# Refining a nanobody against a chlamydial Fido-domain protein

The target is a Fido domain-containing protein from Chlamydiota, possibly one domain of a longer chain: MIFLSVEEVILIHDHLVSAYGGLHGIRDMGLLVSAIEMPKTTMFGEYLHESIFDKSSAYLFHIVCNHAFLDGNKRTGAAATLIFLSQNDCKMKYDMREFEEMVCRVAQGLFSKEEISNFLKHQDK

The binder is a nanobody, numbered sequentially along the chain, and it starts as: QVQLQESGGGLVQAGGSLRLSCAASGSISSSSPMGWYRQAPGKEREFVAAITGRGSTAYADSVKGRFTISRDNAKNTVYLQMNSLKPEDTAVYYCAVYALDGYAYDYWGQGTQVTVSS

In silico complex, binder last:
């Protein structure tokens, strides 16, 4: 399994803010590192987030909700999630309006990691 | 569809240098981030370096200060200058591009072998 590095996510964020607007910069590096490490976190030798969709939901949830960047947290979380799925041969096709609406619900605290995982798992190809 | 062509790999003595090149063609924005990953025998593929269209860079800690990434946007080509090479740098080096226009996904080249002898 190929995990995202903090350096990759920072570079993705920098590109997205340049392309779509907002303030560049990291508000809290500790919260960013925490978000990026969550999919790799183990308890008693087992992943806390077992499936690729559970790992993907952890990226989305924690990047969006930790607010580690000054701007572009939603867009960065979305992109990181899709890149992680793509890097691990899970090239799902999503309706991007539905995907963006889901990300907005995550940012509002209305969508759990389980609900994100189910969304990512059940989109049509 | 995106096609990536790596070149510049080979055999080099420890302490030596190589320059890798990767040209991207096909349906890709000239501003898309591009980068390099590597895979040593028996190991997971790992991030090495990446560069955005505007020139912002990121490096893995293991290569900082030794490797330099650059790009020529007119040619959609990314370069990796590898200096002070070590046997631990021995791997297949893959060029990658992040397509971030709508769907976020990546494309990979076929890889080029770098072998650093002690």

Structures and binding outcomes here all come from computation; nothing has been measured at the bench.

The site is mostly helical. Target residues L11, I12, L82 and I83 offer a greasy surface, edged by polar or charged E7, E8, H15, S18, S86 and Q87, with the loop residues M1 and Y94 nearby. In the starting model, the binder's CDR1 and CDR2 cover L11 and H15, while CDR3 reaches I12, I83, S86 and Y94. Binder framework residues Y37 and E44 add hydrogen bonds to E8 and Q87 and to the backbone of M1.

Each round makes one replacement in the reference, the best design so far.

## Round 1: S31N

The first replacement is S31N, in CDR1; by prediction, it falls far short of the reference. S31 only grazes target H15, and with N31 the model finds no dependable placement for the binder. Asparagine is larger but still polar, and so slight a contact doesn't explain so large a drop. The reference stays as it was.

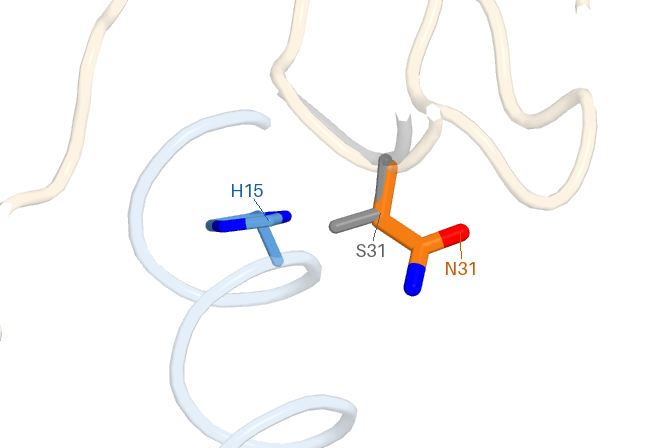
Close-up of S31N, old side chain gray and new one orange, with target residue H15 in blue. Here and below, any dashes link polar atoms that lie close in one sampled model; a bond that most other predictions lack is treated as absent in the text.

## Round 2: I28V

If I28V is applied to the binder, predicted binding goes down sharply. I28 lies in CDR1 and has no lasting contact with the target; V28 leaves the model without a trustworthy complex. Valine is just one carbon shorter and equally greasy, so the contacts offer no explanation. I28 stays.

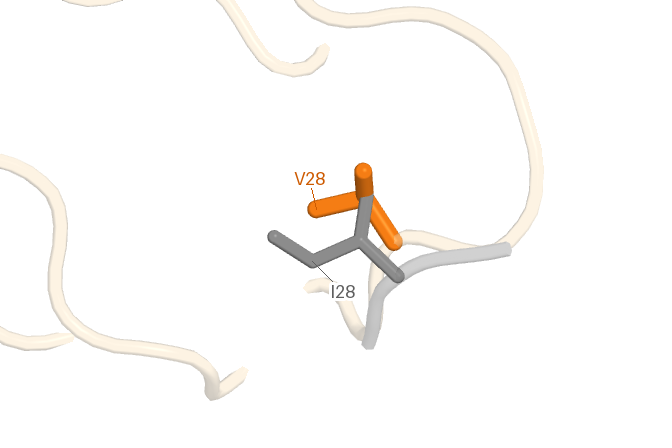
Close-up of I28V, with no target residue close enough to be drawn.

## Round 3: Y98R

Y98R, in CDR3, is expected to lower affinity for the target by a wide margin. Y98 hydrogen-bonds to target E8 and lies against I12 and I83, whereas no reliable pose emerges for R98. A likely reason is that arginine brings a charge to a partly greasy spot that tyrosine's ring suits better. Y98 is kept.

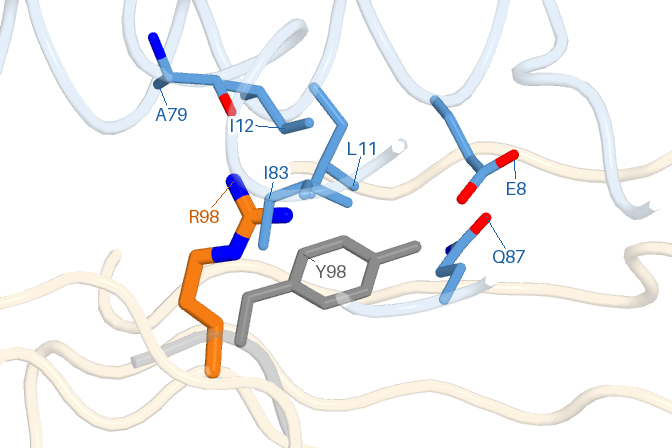
Close-up of Y98R, the variant laid onto the earlier design's pose, with target residues E8, L11, I12, A79, I83 and Q87.

## Round 4: S32D

Predicted affinity following S32D turns out higher, and D32 joins the reference. S32, in CDR1, has no steady partner on the target; D32 comes only marginally near H15. Elsewhere, the backbone of S31 now hydrogen-bonds to H15, L100 reaches I12, and Y103 bonds to the backbone of M92. The added negative charge may suit the neighborhood of H15, but its own contact is too faint to settle the matter.

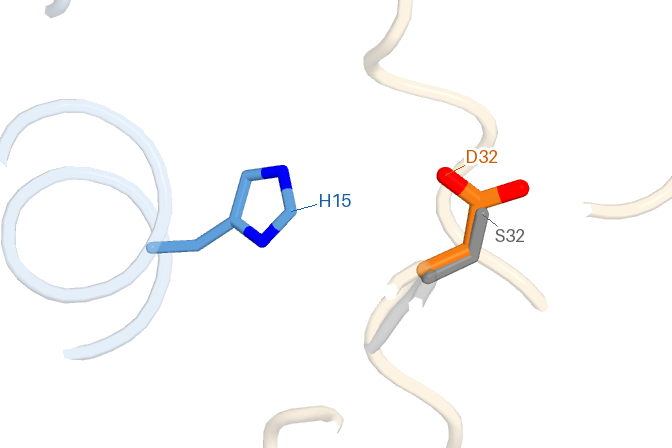
Close-up of S32D, with target residue H15.

## Round 5: A104P

Grafting A104P onto the reference loosens its predicted grip on the target. A104, in CDR3, nestles against A79, L82 and I83; P104 keeps all three and adds M96. D101 also gains a hydrogen bond to H15, but F47 loses E8, Y105 loses K91, and Y103 loses its bond to the M92 backbone. Proline's rigidity may disturb the loop around it. A104 remains.

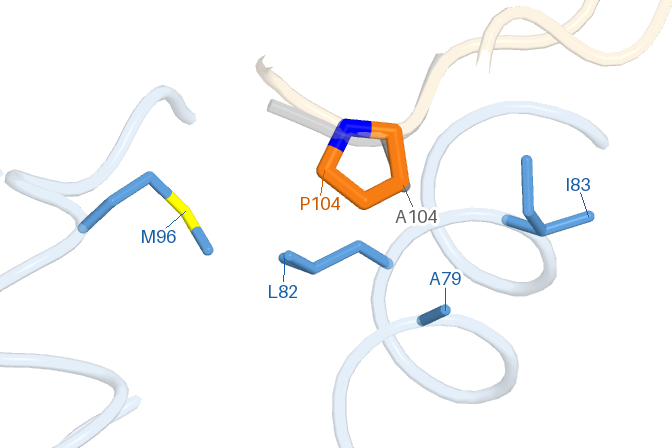
Close-up of A104P, with target residues A79, L82, I83 and M96.

## Round 6: P33L

If P33L is made, binding is likely to be much poorer, according to the model. P33, in CDR1, rests on target L11 and H15; with L33, the complex can't be placed with any assurance. Leucine is greasy too, so lost oiliness is not the reason, and the contacts suggest no other. The reference keeps P33.

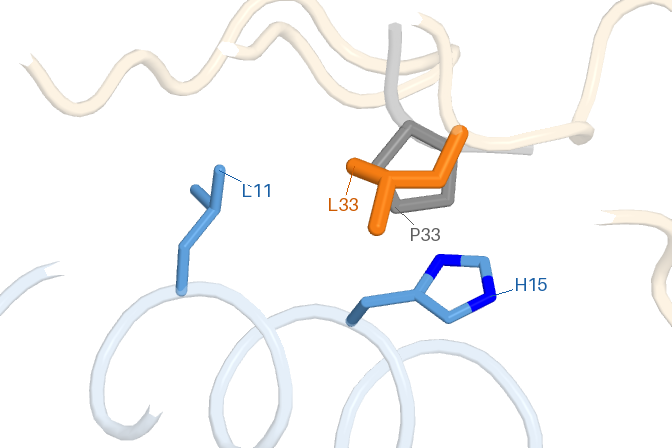
Close-up of P33L, with target residues L11 and H15.

## Round 7: L100W

Next comes L100W in CDR3, predicted to do far worse than the reference. L100 fits among target I12, H15 and I83, and W100 gives no pose worth relying on. Tryptophan is greasy but much bulkier, so crowding is a plausible cause. L100 stays.

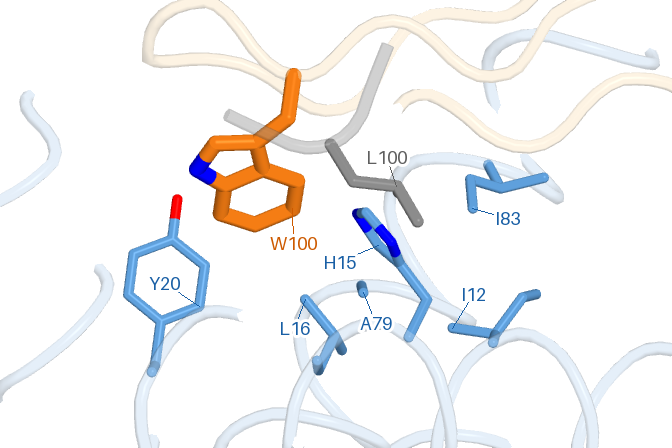
Close-up of L100W, with target residues I12, H15, L16, Y20, A79 and I83.

## Round 8: Y105K

If Y105K is applied, predicted binding drops steeply. Y105, in CDR3, lies along target K91. K105 would put a second positive charge near that lysine, and repulsion between them may contribute, though the model gives no firm pose in which to check. The replacement is dropped.

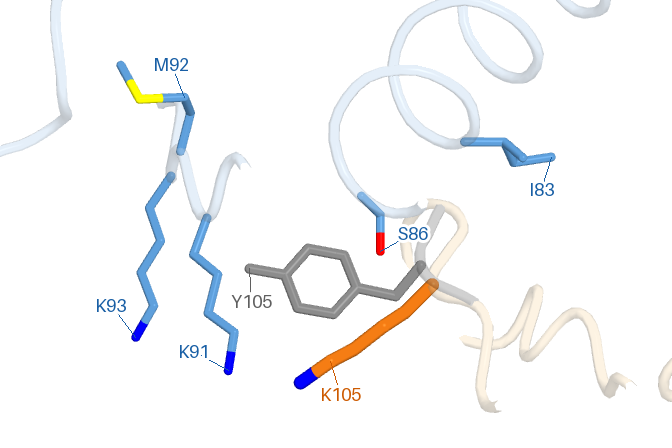
Close-up of Y105K, with target residues I83, S86, K91, M92 and K93.

## Round 9: Y103F

Y103F, also in CDR3, is expected to lower affinity for the target severely. Y103 touches L82, M92, K93, Y94 and M96 and hydrogen-bonds to the backbone of M92. Phenylalanine keeps the ring but lacks the hydroxyl, so that bond can't form. Whether its loss is enough to leave F103 without a credible pose is uncertain. Y103 is retained.

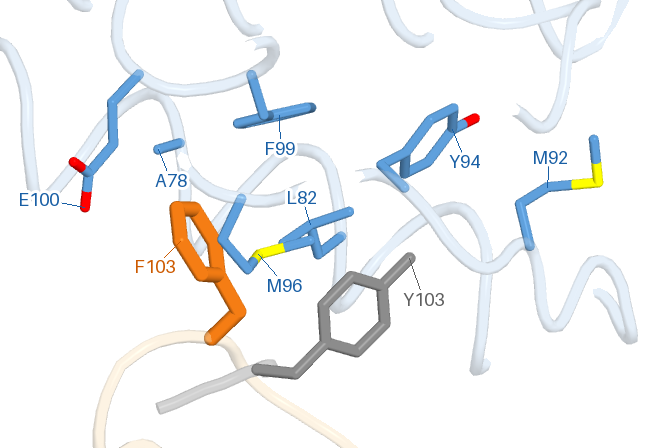
Close-up of Y103F, with target residues A78, L82, M92, Y94, M96, F99 and E100.

## Round 10: P33M

Predicted affinity following P33M turns out about unchanged. In place of P33's contacts with L11 and H15, M33 meets L11 and I12. The S31 backbone bond to H15 disappears, as do the contacts of Y37 with E8 and A50 with L11. Methionine's long, greasy side chain may offset those losses by reaching I12. With no gain, P33 stays in the reference.

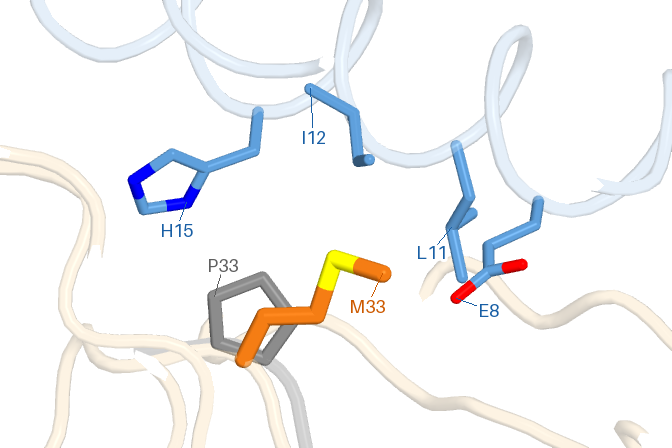
Close-up of P33M, with target residues E8, L11, I12 and H15.

## Round 11: A50V

Grafting A50V onto the reference greatly weakens its predicted grip on the target. A50, in CDR2, sits against L11; V50 yields no convincing complex. Valine is just as greasy but bulkier, which hints at a tight space. A50 is kept.

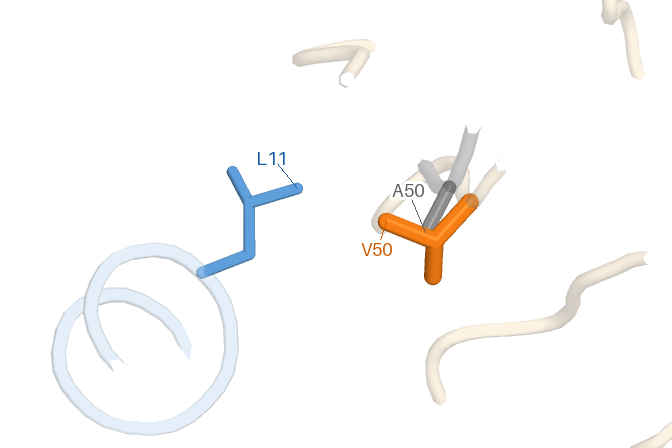
Close-up of A50V, with target residue L11.

## Round 12: Y103I

If Y103I is made, binding is likely to be better, by the model's reckoning, and I103 enters the reference beside D32. Y103's broad set of contacts shrinks to M96 alone, its bond to the M92 backbone goes, and L100 loses I12. Isoleucine suits a greasy neighbor such as M96, but the contact list doesn't explain the gain. It also shows that the tyrosine's hydroxyl is not indispensable here.

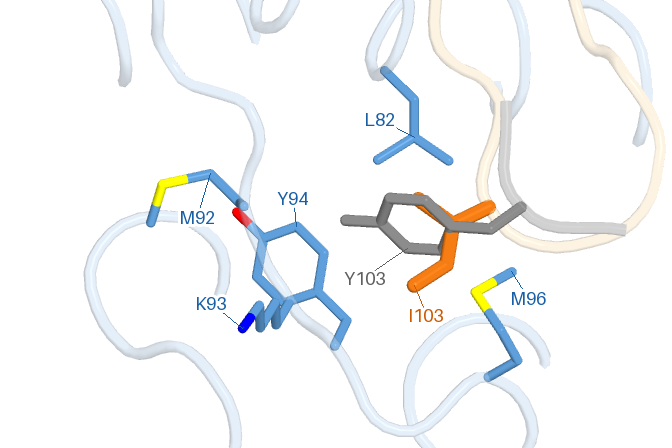
Close-up of Y103I, with target residues L82, M92, K93, Y94 and M96.

## Round 13: S31N

S31N returns, now alongside D32 and I103, and is predicted to perform about level with the reference. The S31 backbone bond to H15 gives way to a glancing touch from N31, so that bond seems dispensable. The altered background may explain why this replacement is better tolerated than before, but which change matters is unclear. S31 stays.

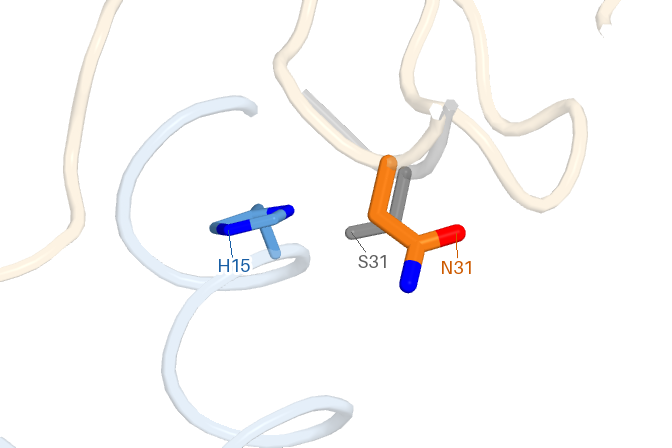
Close-up of S31N in the updated reference, with target residue H15.

## Round 14: A104F

If A104F is applied, predicted binding goes down a great deal. F104 still meets A79, L82 and I83, as A104 does, and R54 gains contact with S18. Against that, S31 loses its backbone bond to H15, D101 its hydrogen bond to Y20, and I103 its contact with M96. The large ring probably displaces its surroundings. A104 remains.

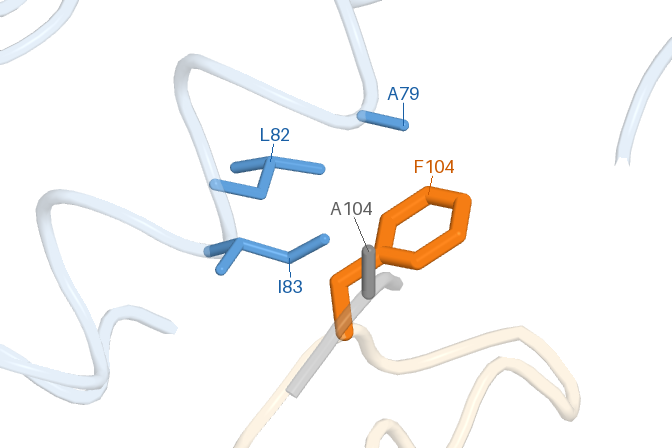
Close-up of A104F, with target residues A79, L82 and I83.

## Round 15: D106I

D106I, in CDR3, is expected to raise affinity for the target strongly, and I106 is carried forward. D106 bonds to S86 through both side chain and backbone, bonds to K91 through its backbone, and touches Q87. I106 keeps the backbone bond to S86 and lies against S86 and Q87, while E44 gains contact with M1 and W108 with Q87. A greasy side chain may simply be cheaper to bury here than a charged one.

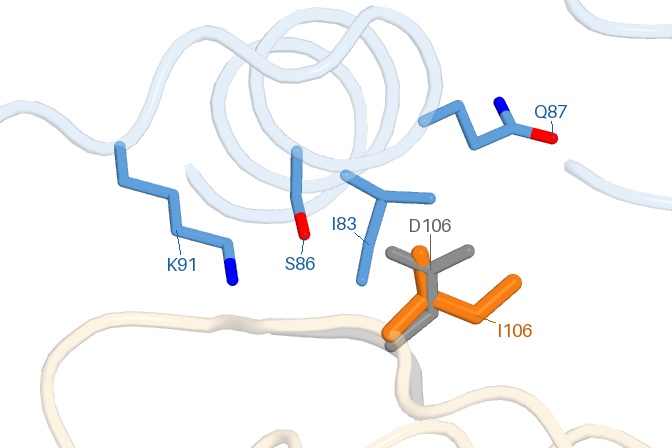
Close-up of D106I, with target residues I83, S86, Q87 and K91.

## Round 16: R54A

Predicted affinity following R54A turns out essentially unchanged. R54, in CDR2, hydrogen-bonds to S18 and rests on it; A54 has no lasting contact. The arginine's polar bond therefore appears to contribute little overall. R54 stays, since nothing is gained.

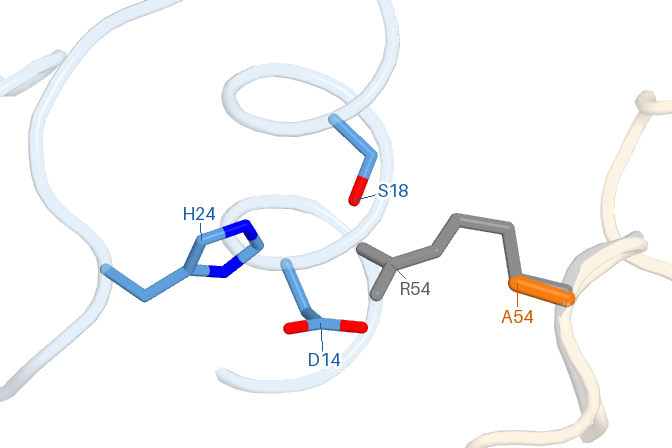
Close-up of R54A, with target residues D14, S18 and H24.

## Round 17: Y105R

Grafting Y105R onto the reference leaves its predicted grip on the target much as it was. Y105 now leans on S86, and R105 just brushes I83 and S86. With so modest a contact at stake, a positive charge seems tolerable in this background. Y105 is kept.

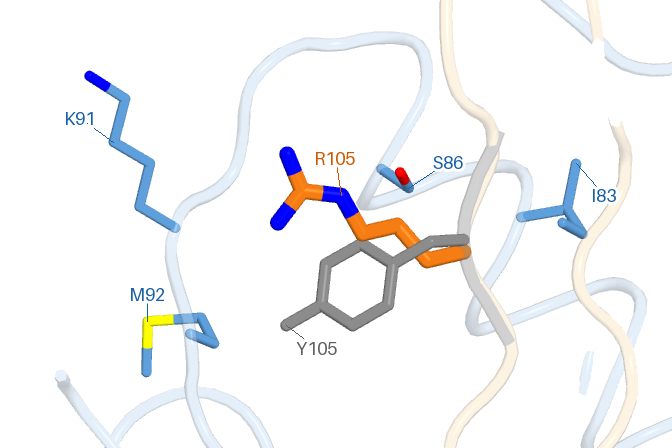
Close-up of Y105R, with target residues I83, S86, K91 and M92.

## Round 18: A104I

If A104I is made, binding is likely to be comparable, the model suggests. I104 keeps A79, L82 and I83; D101 gains a hydrogen bond to H15 and contact with Y20, while I103 loses M96. Isoleucine's moderate, greasy bulk seems to fit, without an overall benefit. A104 stays.

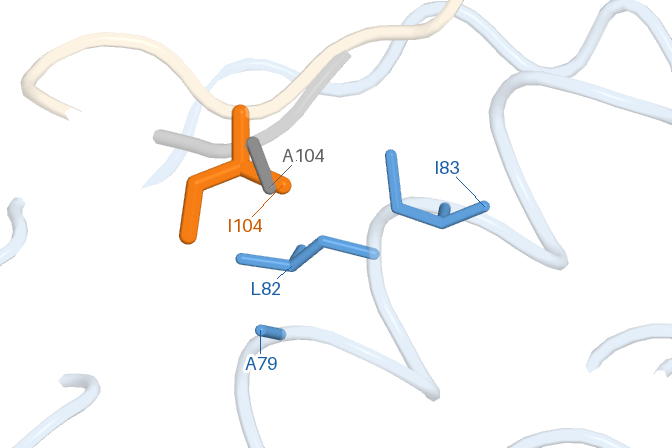
Close-up of A104I, with target residues A79, L82 and I83.

## The final design

The best design carries S32D, Y103I and D106I, and is predicted to bind far better than the starting nanobody: QVQLQESGGGLVQAGGSLRLSCAASGSISSSDPMGWYRQAPGKEREFVAAITGRGSTAYADSVKGRFTISRDNAKNTVYLQMNSLKPEDTAVYYCAVYALDGIAYIYWGQGTQVTVSS

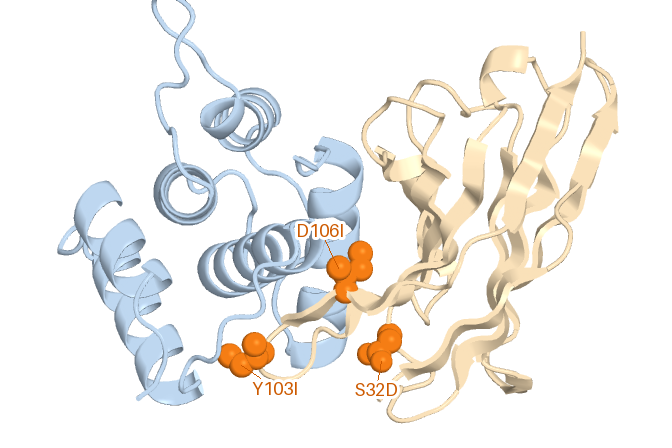
The whole final complex, target pale blue and binder pale orange, with the side chains that differ from the start as orange spheres.

## What this target wants from a binder

The predictions favor a greasy core of modest size. L100 fills the space by I12, H15 and I83, where tryptophan fares badly. A50 should stay small against L11. At 104, alanine or isoleucine serves against A79, L82 and I83, while proline and phenylalanine do worse. Position 33 accepts proline or methionine but not leucine, so greasiness alone is no guide there.

Y98 pairs an aromatic ring with a hydrogen bond to E8, and arginine is a poor substitute. At 106, beside S86 and Q87, isoleucine is strongly preferred to aspartate. At 103, isoleucine beats tyrosine and phenylalanine fails, a pattern the contacts don't resolve.

Aspartate at 32 helps, for reasons only partly visible. R54 looks expendable. Positions 31 and 105 call for caution: asparagine at 31 fails early and is tolerated later, while at 105 lysine fails in one background and arginine is tolerated in another. I28 is best left alone, despite having no steady contact with the target.